Q: The target is an IPExxxVDY family protein from Cytophagales: MIVTERKDLNRKTLNYNVIGIVSTFKEYKVAWHLNQLFDIDLIKKKDEEVRLVNSSVIKISFLEFKIGKRHIKLISNKLKKSSKSNLISSLSNFDFFIIFSKNFFEFEDYDIIDRLKTNNTFQFANFVDINKLKDKYLLSL

The starting nanobody is: EVQLVESGGGLVQAGGSLRLSCVASGITFSGHNLAWYRQPPGNERDWVATIFKRRKFYADSVKGRFTVSRDNAKNTLYLQMNSLEPEDTATYYCWDGRSKIWGQGTLVTVSS

Here is the predicted structure of the unmutated complex.
Amino acid sequence: MIVTERKDLNRKTLNYNVIGIVSTFKEYKVAWHLNQLFDIDLIKKKDEEVRLVNSSVIKISFLEFKIGKRHIKLISNKLKKSSKSNLISSLSNFDFFIIFSKNFFEFEDYDIIDRLKTNNTFQFANFVDINKLKDKYLLSL
Amino acid sequence: EVQLVESGGGLVQAGGSLRLSCVASGITFSGHNLAWYRQPPGNERDWVATIFKRRKFYADSVKGRFTVSRDNAKNTLYLQMNSLEPEDTATYYCWDGRSKIWGQGTLVTVSS
Repeated sequence: MIVTERKDLNRKTLNYNVIGIVSTFKEYKVAWHLNQLFDIDLIKKKDEEVRLVNSSVIKISFLEFKIGKRHIKLISNKLKKSSKSNLISSLSNFDFFIIFSKNFFEFEDYDIIDRLKTNNTFQFANFVDINKLKDKYLLSL
Repeated sequence: EVQLVESGGGLVQAGGSLRLSCVASGITFSGHNLAWYRQPPGNERDWVATIFKRRKFYADSVKGRFTVSRDNAKNTLYLQMNSLEPEDTATYYCWDGRSKIWGQGTLVTVSS
């Protein structure tokens, strides 16, 4: 179990980007599509338990893929067995987040958002500015 | 049981070459993202190179000198190291990104 000290992260420029995704697909289907779109291999990891600032504990479902220093995660914004319905309450319109190191796509010749919209795979996807979010510690690599 | 076994390390003069191998048993490498890491004496483990499908990625310090490759029929990952420098001295580890398993390492010592 990882317990994260939380508000200190608000004072650092994060070395990663976040994209929110709107989709009715289940997590495994989102991962499959991302793997095809980005030519990656997201692998389901054991759920991460996190103690929130209010002392409640949640389980975070995620998948990840690494190539050297390049790291990407897929995280669900829906919490099924918790009094809290979303991981990031202020962003409840997103069903999933992808979190990736800033260099993950640096050698690709495509626009990431355009690629995510290929063949209307996801209903909506856009970058999320998390630097001012109180709970950004929940979205980390 | 899944095992990754590195071989090919040894003592080599600066400017020389070595080829490292990593053979897997208990799993198939095909389709996996595979990597080499190295741990210089007294230092943390550093990423060296990754191969995923047809794509190859290298740390800046080894670009142009090292080549990662695989032979799926032999279930083997390779690292060709050319123009070796004393700073390349390290224990080299094979890593399978899908299973998250490490090999035991093979020592490379580059003398000037």

A: All structures here are computed rather than measured, as is every verdict on whether a swap strengthens, weakens or maintains binding.

Q: Numbering each chain sequentially, what does N33A/T50I do in the binder's CDR1 and CDR2?

A: It gives a predicted loss. Two polar side chains become nonpolar, but neither this candidate nor the starting design has a reliable pose, so contacts cannot explain it. The starting design remains the reference, the best so far.

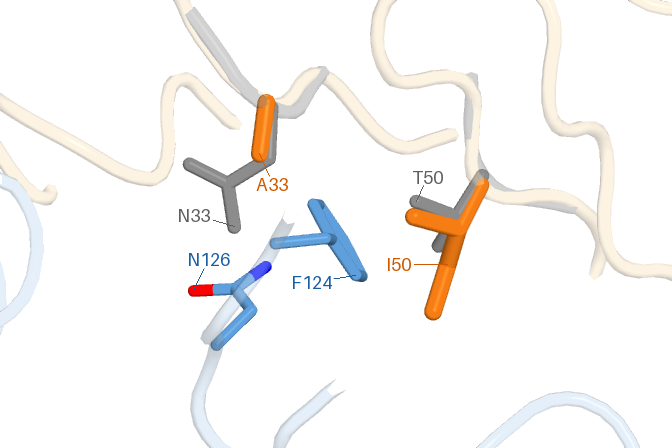
N33A/T50I near target Phe124 and Asn126, with the old binder laid onto the new pose, old side chains gray, new ones orange and target residues blue. In every panel, a dashed line is a polar contact in that particular model; the discussion ignores those that don't recur across predictions.

Q: What about R55D/F57Q in CDR2?

A: Predicted affinity falls. The pair reverses a charge and removes an aromatic ring, and the binder's placement stays uncertain.

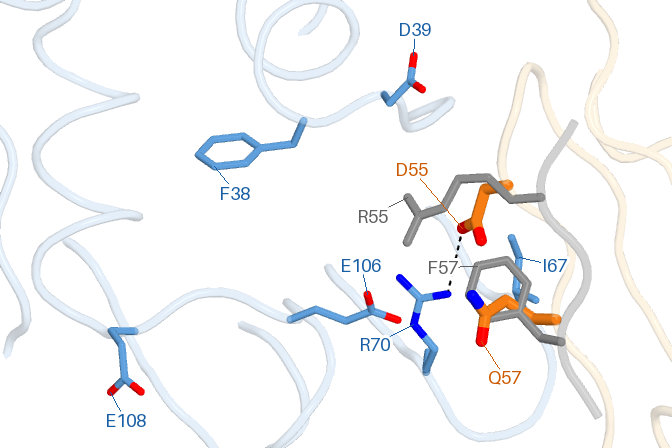
R55D/F57Q with target Phe38, Asp39, Ile67, Arg70, Glu106 and Glu108.

Q: And N33A alone?

A: It is predicted to be deleterious. Trimming the amide side chain to a methyl yields no dependable interface to interpret.

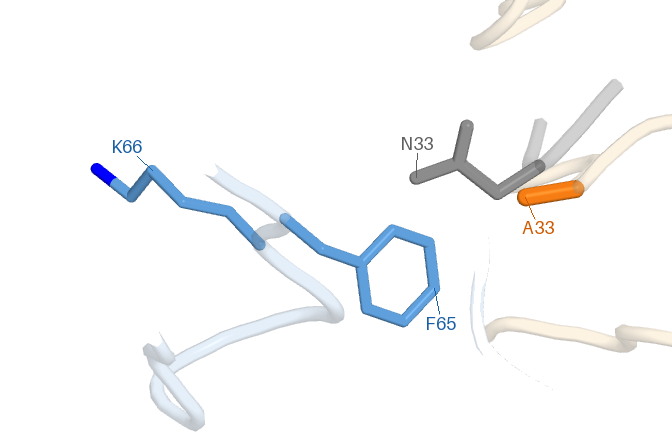
N33A beside target Phe65 and Lys66.

Q: How does T50P fare?

A: This candidate is less likely to bind, by the model. Proline might strain the strand at the start of CDR2, though no trustworthy pose supports that guess.

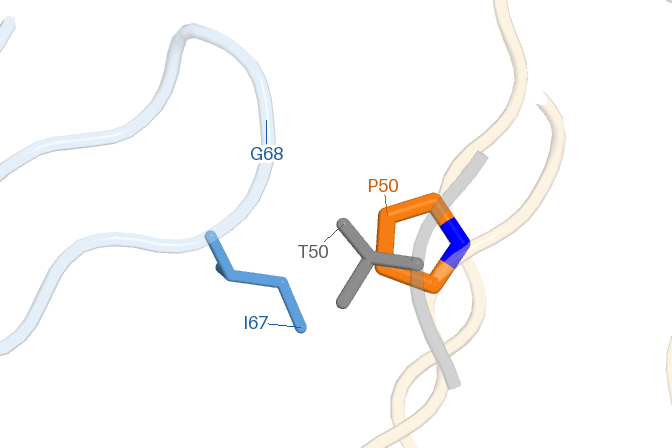
T50P near target Ile67 and Gly68.

Q: What happens with F57N?

A: The result is a predicted loss. A small amide replaces the ring, and where the binder sits remains unresolved.

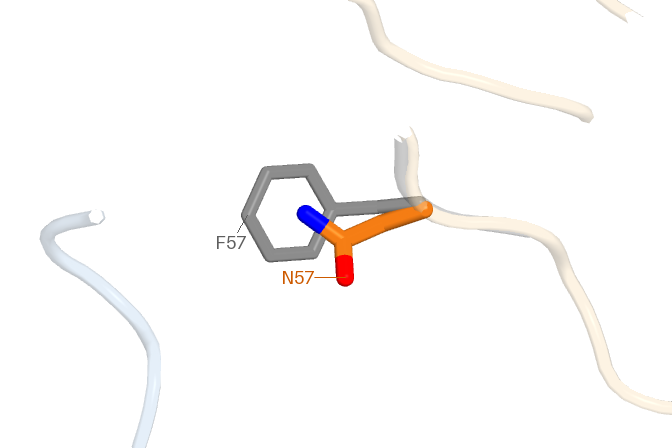
F57N, with the old binder laid onto the new pose and no target residue close enough to draw.

Q: And G31K/R98T, in CDR1 and CDR3?

A: Predicted affinity drops. CDR1 acquires a positive charge and CDR3 gives one up, with no reliable contacts to explain the effect.

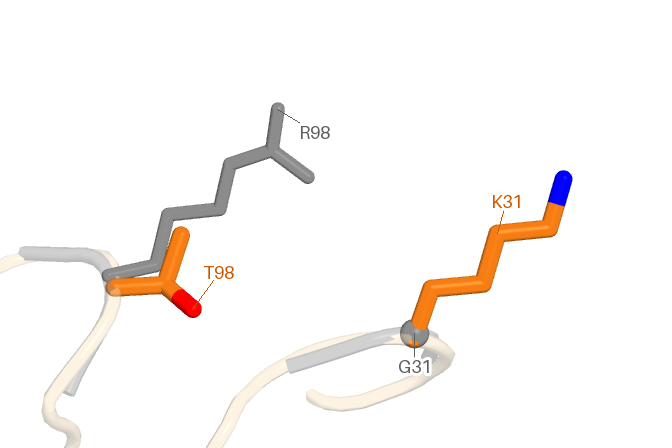
G31K/R98T, with the old binder overlaid on the new pose and no target residue nearby.

Q: What does G97Q do in CDR3?

A: It brings a predicted gain and becomes the reference. The binder now has a well-defined pose. Where glycine had no side chain, Gln97 hydrogen-bonds to the backbone of target Asp41 and Lys66 and rests against Ile43 and Phe65. Its reach and polar tip plausibly anchor the loop.

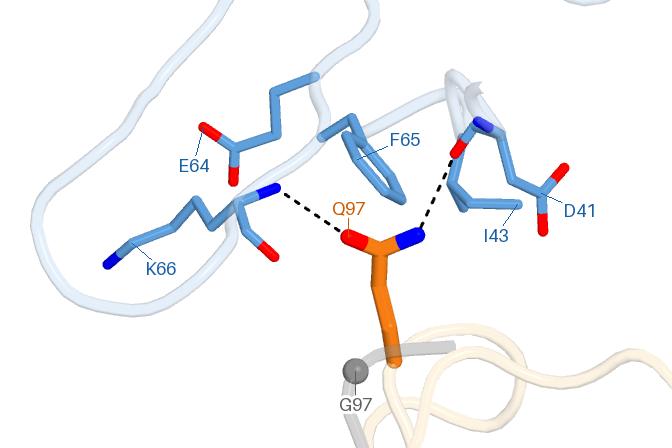
G97Q among target Asp41, Ile43, Glu64, Phe65 and Lys66.

Q: With Gln97 carried forward, what about F52S in CDR2?

A: Predicted affinity falls sharply. Binder Phe52 lies across target Asp39, Ile40, Asp41 and Phe65, spanning a loop and a strand. Serine is probably too small to cover that surface, and the pose becomes uncertain.

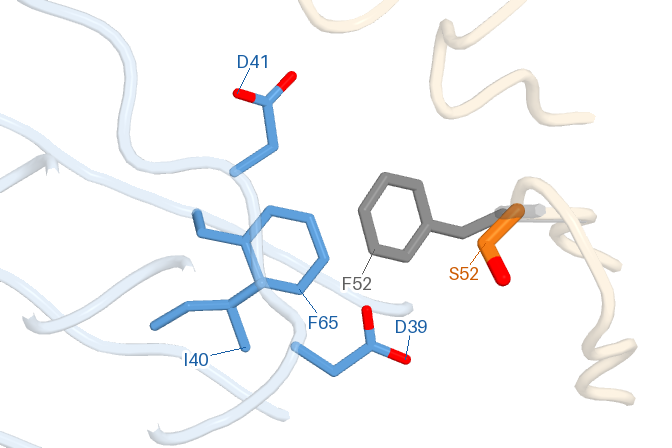
F52S laid onto the earlier pose, with target Asp39, Ile40, Asp41 and Phe65.

Q: How about N33D?

A: That is a large predicted loss, leaving no settled pose. Binder Asn33 touches target Phe65 and hydrogen-bonds to the Lys66 backbone. Aspartate has a similar shape, but lacks the amide donor and brings a charge that may be costly to bury beside a ring.

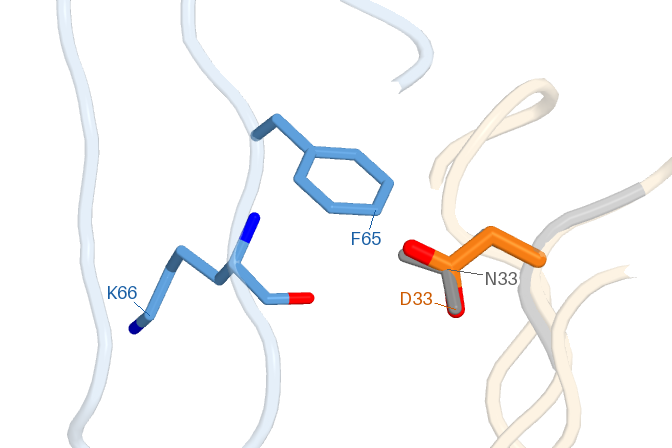
N33D laid onto the earlier pose, beside target Phe65 and Lys66.

Q: What comes of Q97M?

A: It is predicted to be strongly deleterious. Methionine has comparable reach but cannot reproduce glutamine's hydrogen bonds to the backbone of target Asp41 and Lys66. The binder loses its clear placement, suggesting that the polar tip matters.

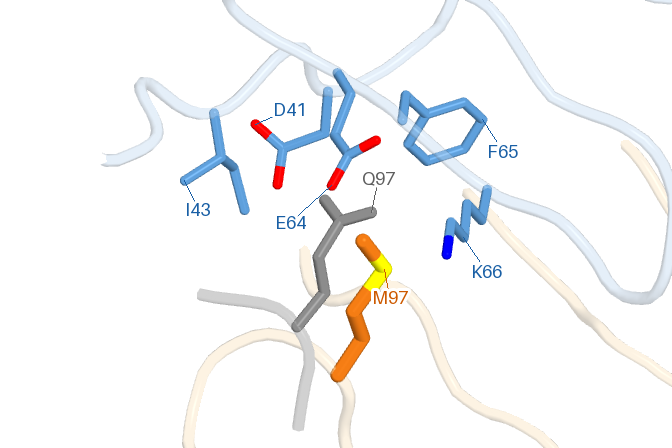
Q97M with target Asp41, Ile43, Glu64, Phe65 and Lys66.

Q: And T50I on this reference?

A: The candidate is far less likely to bind, by the model. Binder Thr50 sits against target Ile67, so isoleucine might seem a natural partner, yet no reliable pose emerges. The spot may lack room for the extra bulk.

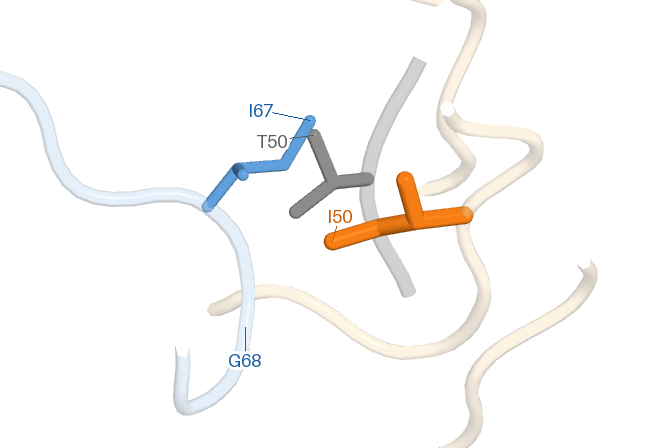
T50I next to target Ile67 and Gly68.

Q: What does K53D do in CDR2?

A: Predicted affinity declines. Binder Lys53 forms a salt bridge with target Asp39, whereas Asp53 makes no lasting contact and the binder sits differently. Repulsion between the carboxylates is a likely cause.

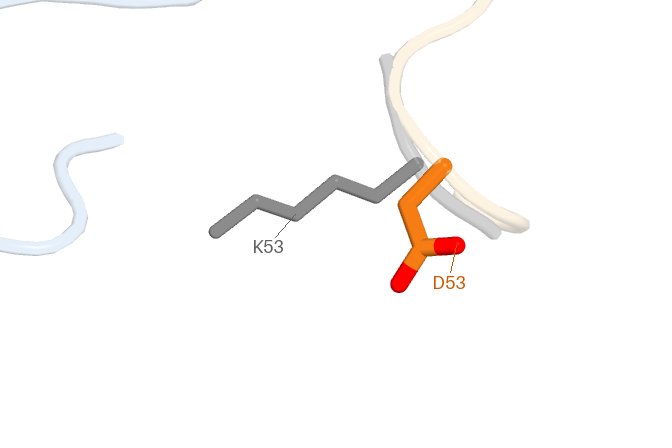
K53D, with the old binder laid onto the new pose and no target residue in drawing range.

Q: What about K53S/F57S?

A: The predicted loss is large, and the pose is no longer dependable. The swaps remove both the charge that pairs with target Asp39 and the ring that leans on target Ile67, so their shares cannot be separated.

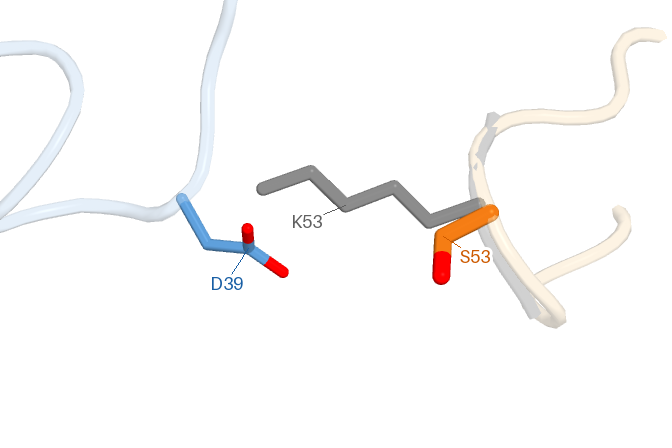
K53S laid onto the earlier pose, near target Asp39.

Q: How does N33A/K53R turn out?

A: Predicted affinity rises greatly, making this the reference, with Gln97 retained. Ala33 keeps asparagine's contact with target Phe65 but gives up its hydrogen bond to the Lys66 backbone. Arg53 preserves the salt bridge to target Asp39 and also presses against that residue.

Elsewhere, binder Arg55 gains a salt bridge to target Glu108, while Gln97 adds packing against target Lys66 and loses its bond to the Asp41 backbone. A smaller residue at 33 and a broader charged group at 53 may let the loops settle better. Neither swap can take the credit alone, and N33A by itself is a predicted loss in the starting design.

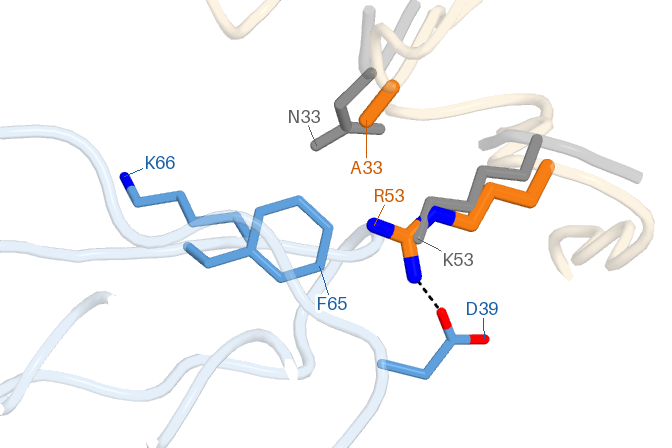
N33A/K53R with target Asp39, Phe65 and Lys66.

Q: What does F52S do in this background?

A: It is predicted to be deleterious, although a defined pose survives this time. The ring's contacts with target Asp39, Ile40, Asp41 and Phe65 shrink to Asp39 alone, which Ser52 touches and hydrogen-bonds at both side chain and backbone. The binder's backbone adds bonds from Ala33 to target Asp41, and from Arg53 and Arg54 to Asp39.

However, binder Arg55 loses its bridge to target Glu108, and binder Lys100 its bond to the target Lys44 backbone. The new hydrogen bonds apparently cannot repay these losses and the missing aromatic surface.

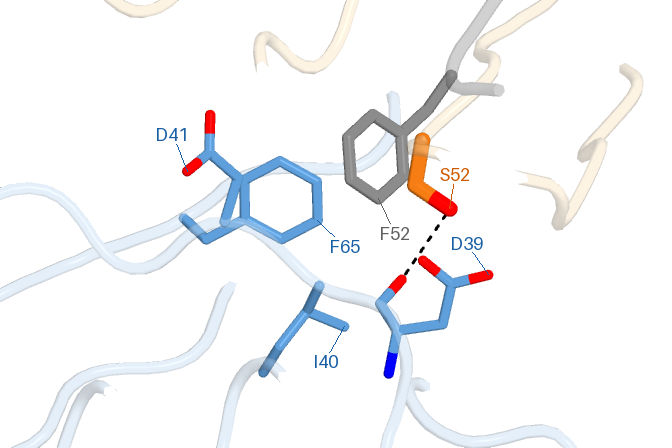
F52S with target Asp39, Ile40, Asp41 and Phe65.

Q: And R55G/R98E, in CDR2 and CDR3?

A: Predicted affinity plunges, and the binder cannot be placed reliably. In the reference, Arg55 pairs with target Glu108, while Arg98 pairs with target Asp41 and lies against Ile43. Both positive charges disappear, and Glu98 may repel Asp41, though neither swap is isolated.

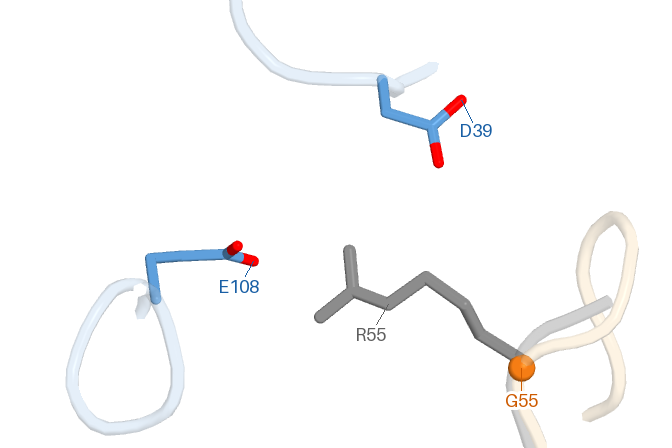
R55G laid onto the earlier pose, near target Asp39 and Glu108.

Q: What about K100D in CDR3?

A: It is predicted to be beneficial and is carried forward. Lys100 hydrogen-bonds to the backbone of target Lys44, whereas Asp100 forms a salt bridge with target Lys45. A negative charge probably suits this run of lysines better. Binder Arg53 stops packing against target Asp39 but keeps its salt bridge.

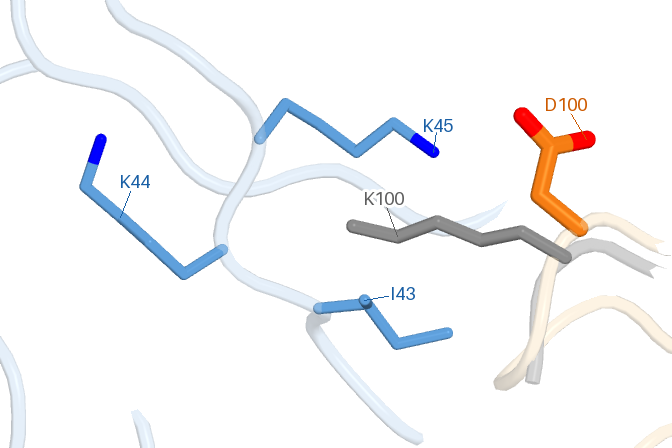
K100D beside target Ile43, Lys44 and Lys45.

Q: Which design is best overall?

A: The one carrying N33A/K53R/G97Q/K100D, a large predicted gain over the start with a confidently modelled interface: EVQLVESGGGLVQAGGSLRLSCVASGITFSGHALAWYRQPPGNERDWVATIFRRRKFYADSVKGRFTVSRDNAKNTLYLQMNSLEPEDTATYYCWDQRSDIWGQGTLVTVSS

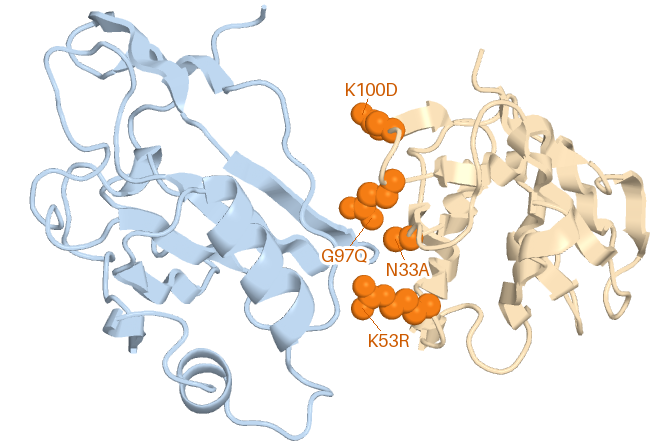
The whole final complex, with the target pale blue, the binder pale orange and side chains that differ from the start as orange spheres.

Q: What does this target want from a binder?

A: The predictions favor glutamine at binder position 97, bonding to the target Lys66 backbone while lying against Ile43 and Phe65. Around it they favor nonpolar cover: binder Phe52 over the target's Asp39 to Asp41 loop and Phe65, and Ala33, when accompanied by Arg53, against Phe65. Binder Phe57 and the unvaried framework Trp47 meet target Ile67.

They also favor matching charge locally. Binder Arg53 pairs with target Asp39, Arg55 with Asp39 and Glu108, and Arg98 with Asp41, while binder Asp100 meets the basic Lys45.

By the model, the things to avoid are aspartate at 33 or 53, serine at 52, methionine or glycine at 97, isoleucine or proline at 50, small polar residues at 57, and stripping the arginines from 55 and 98 together.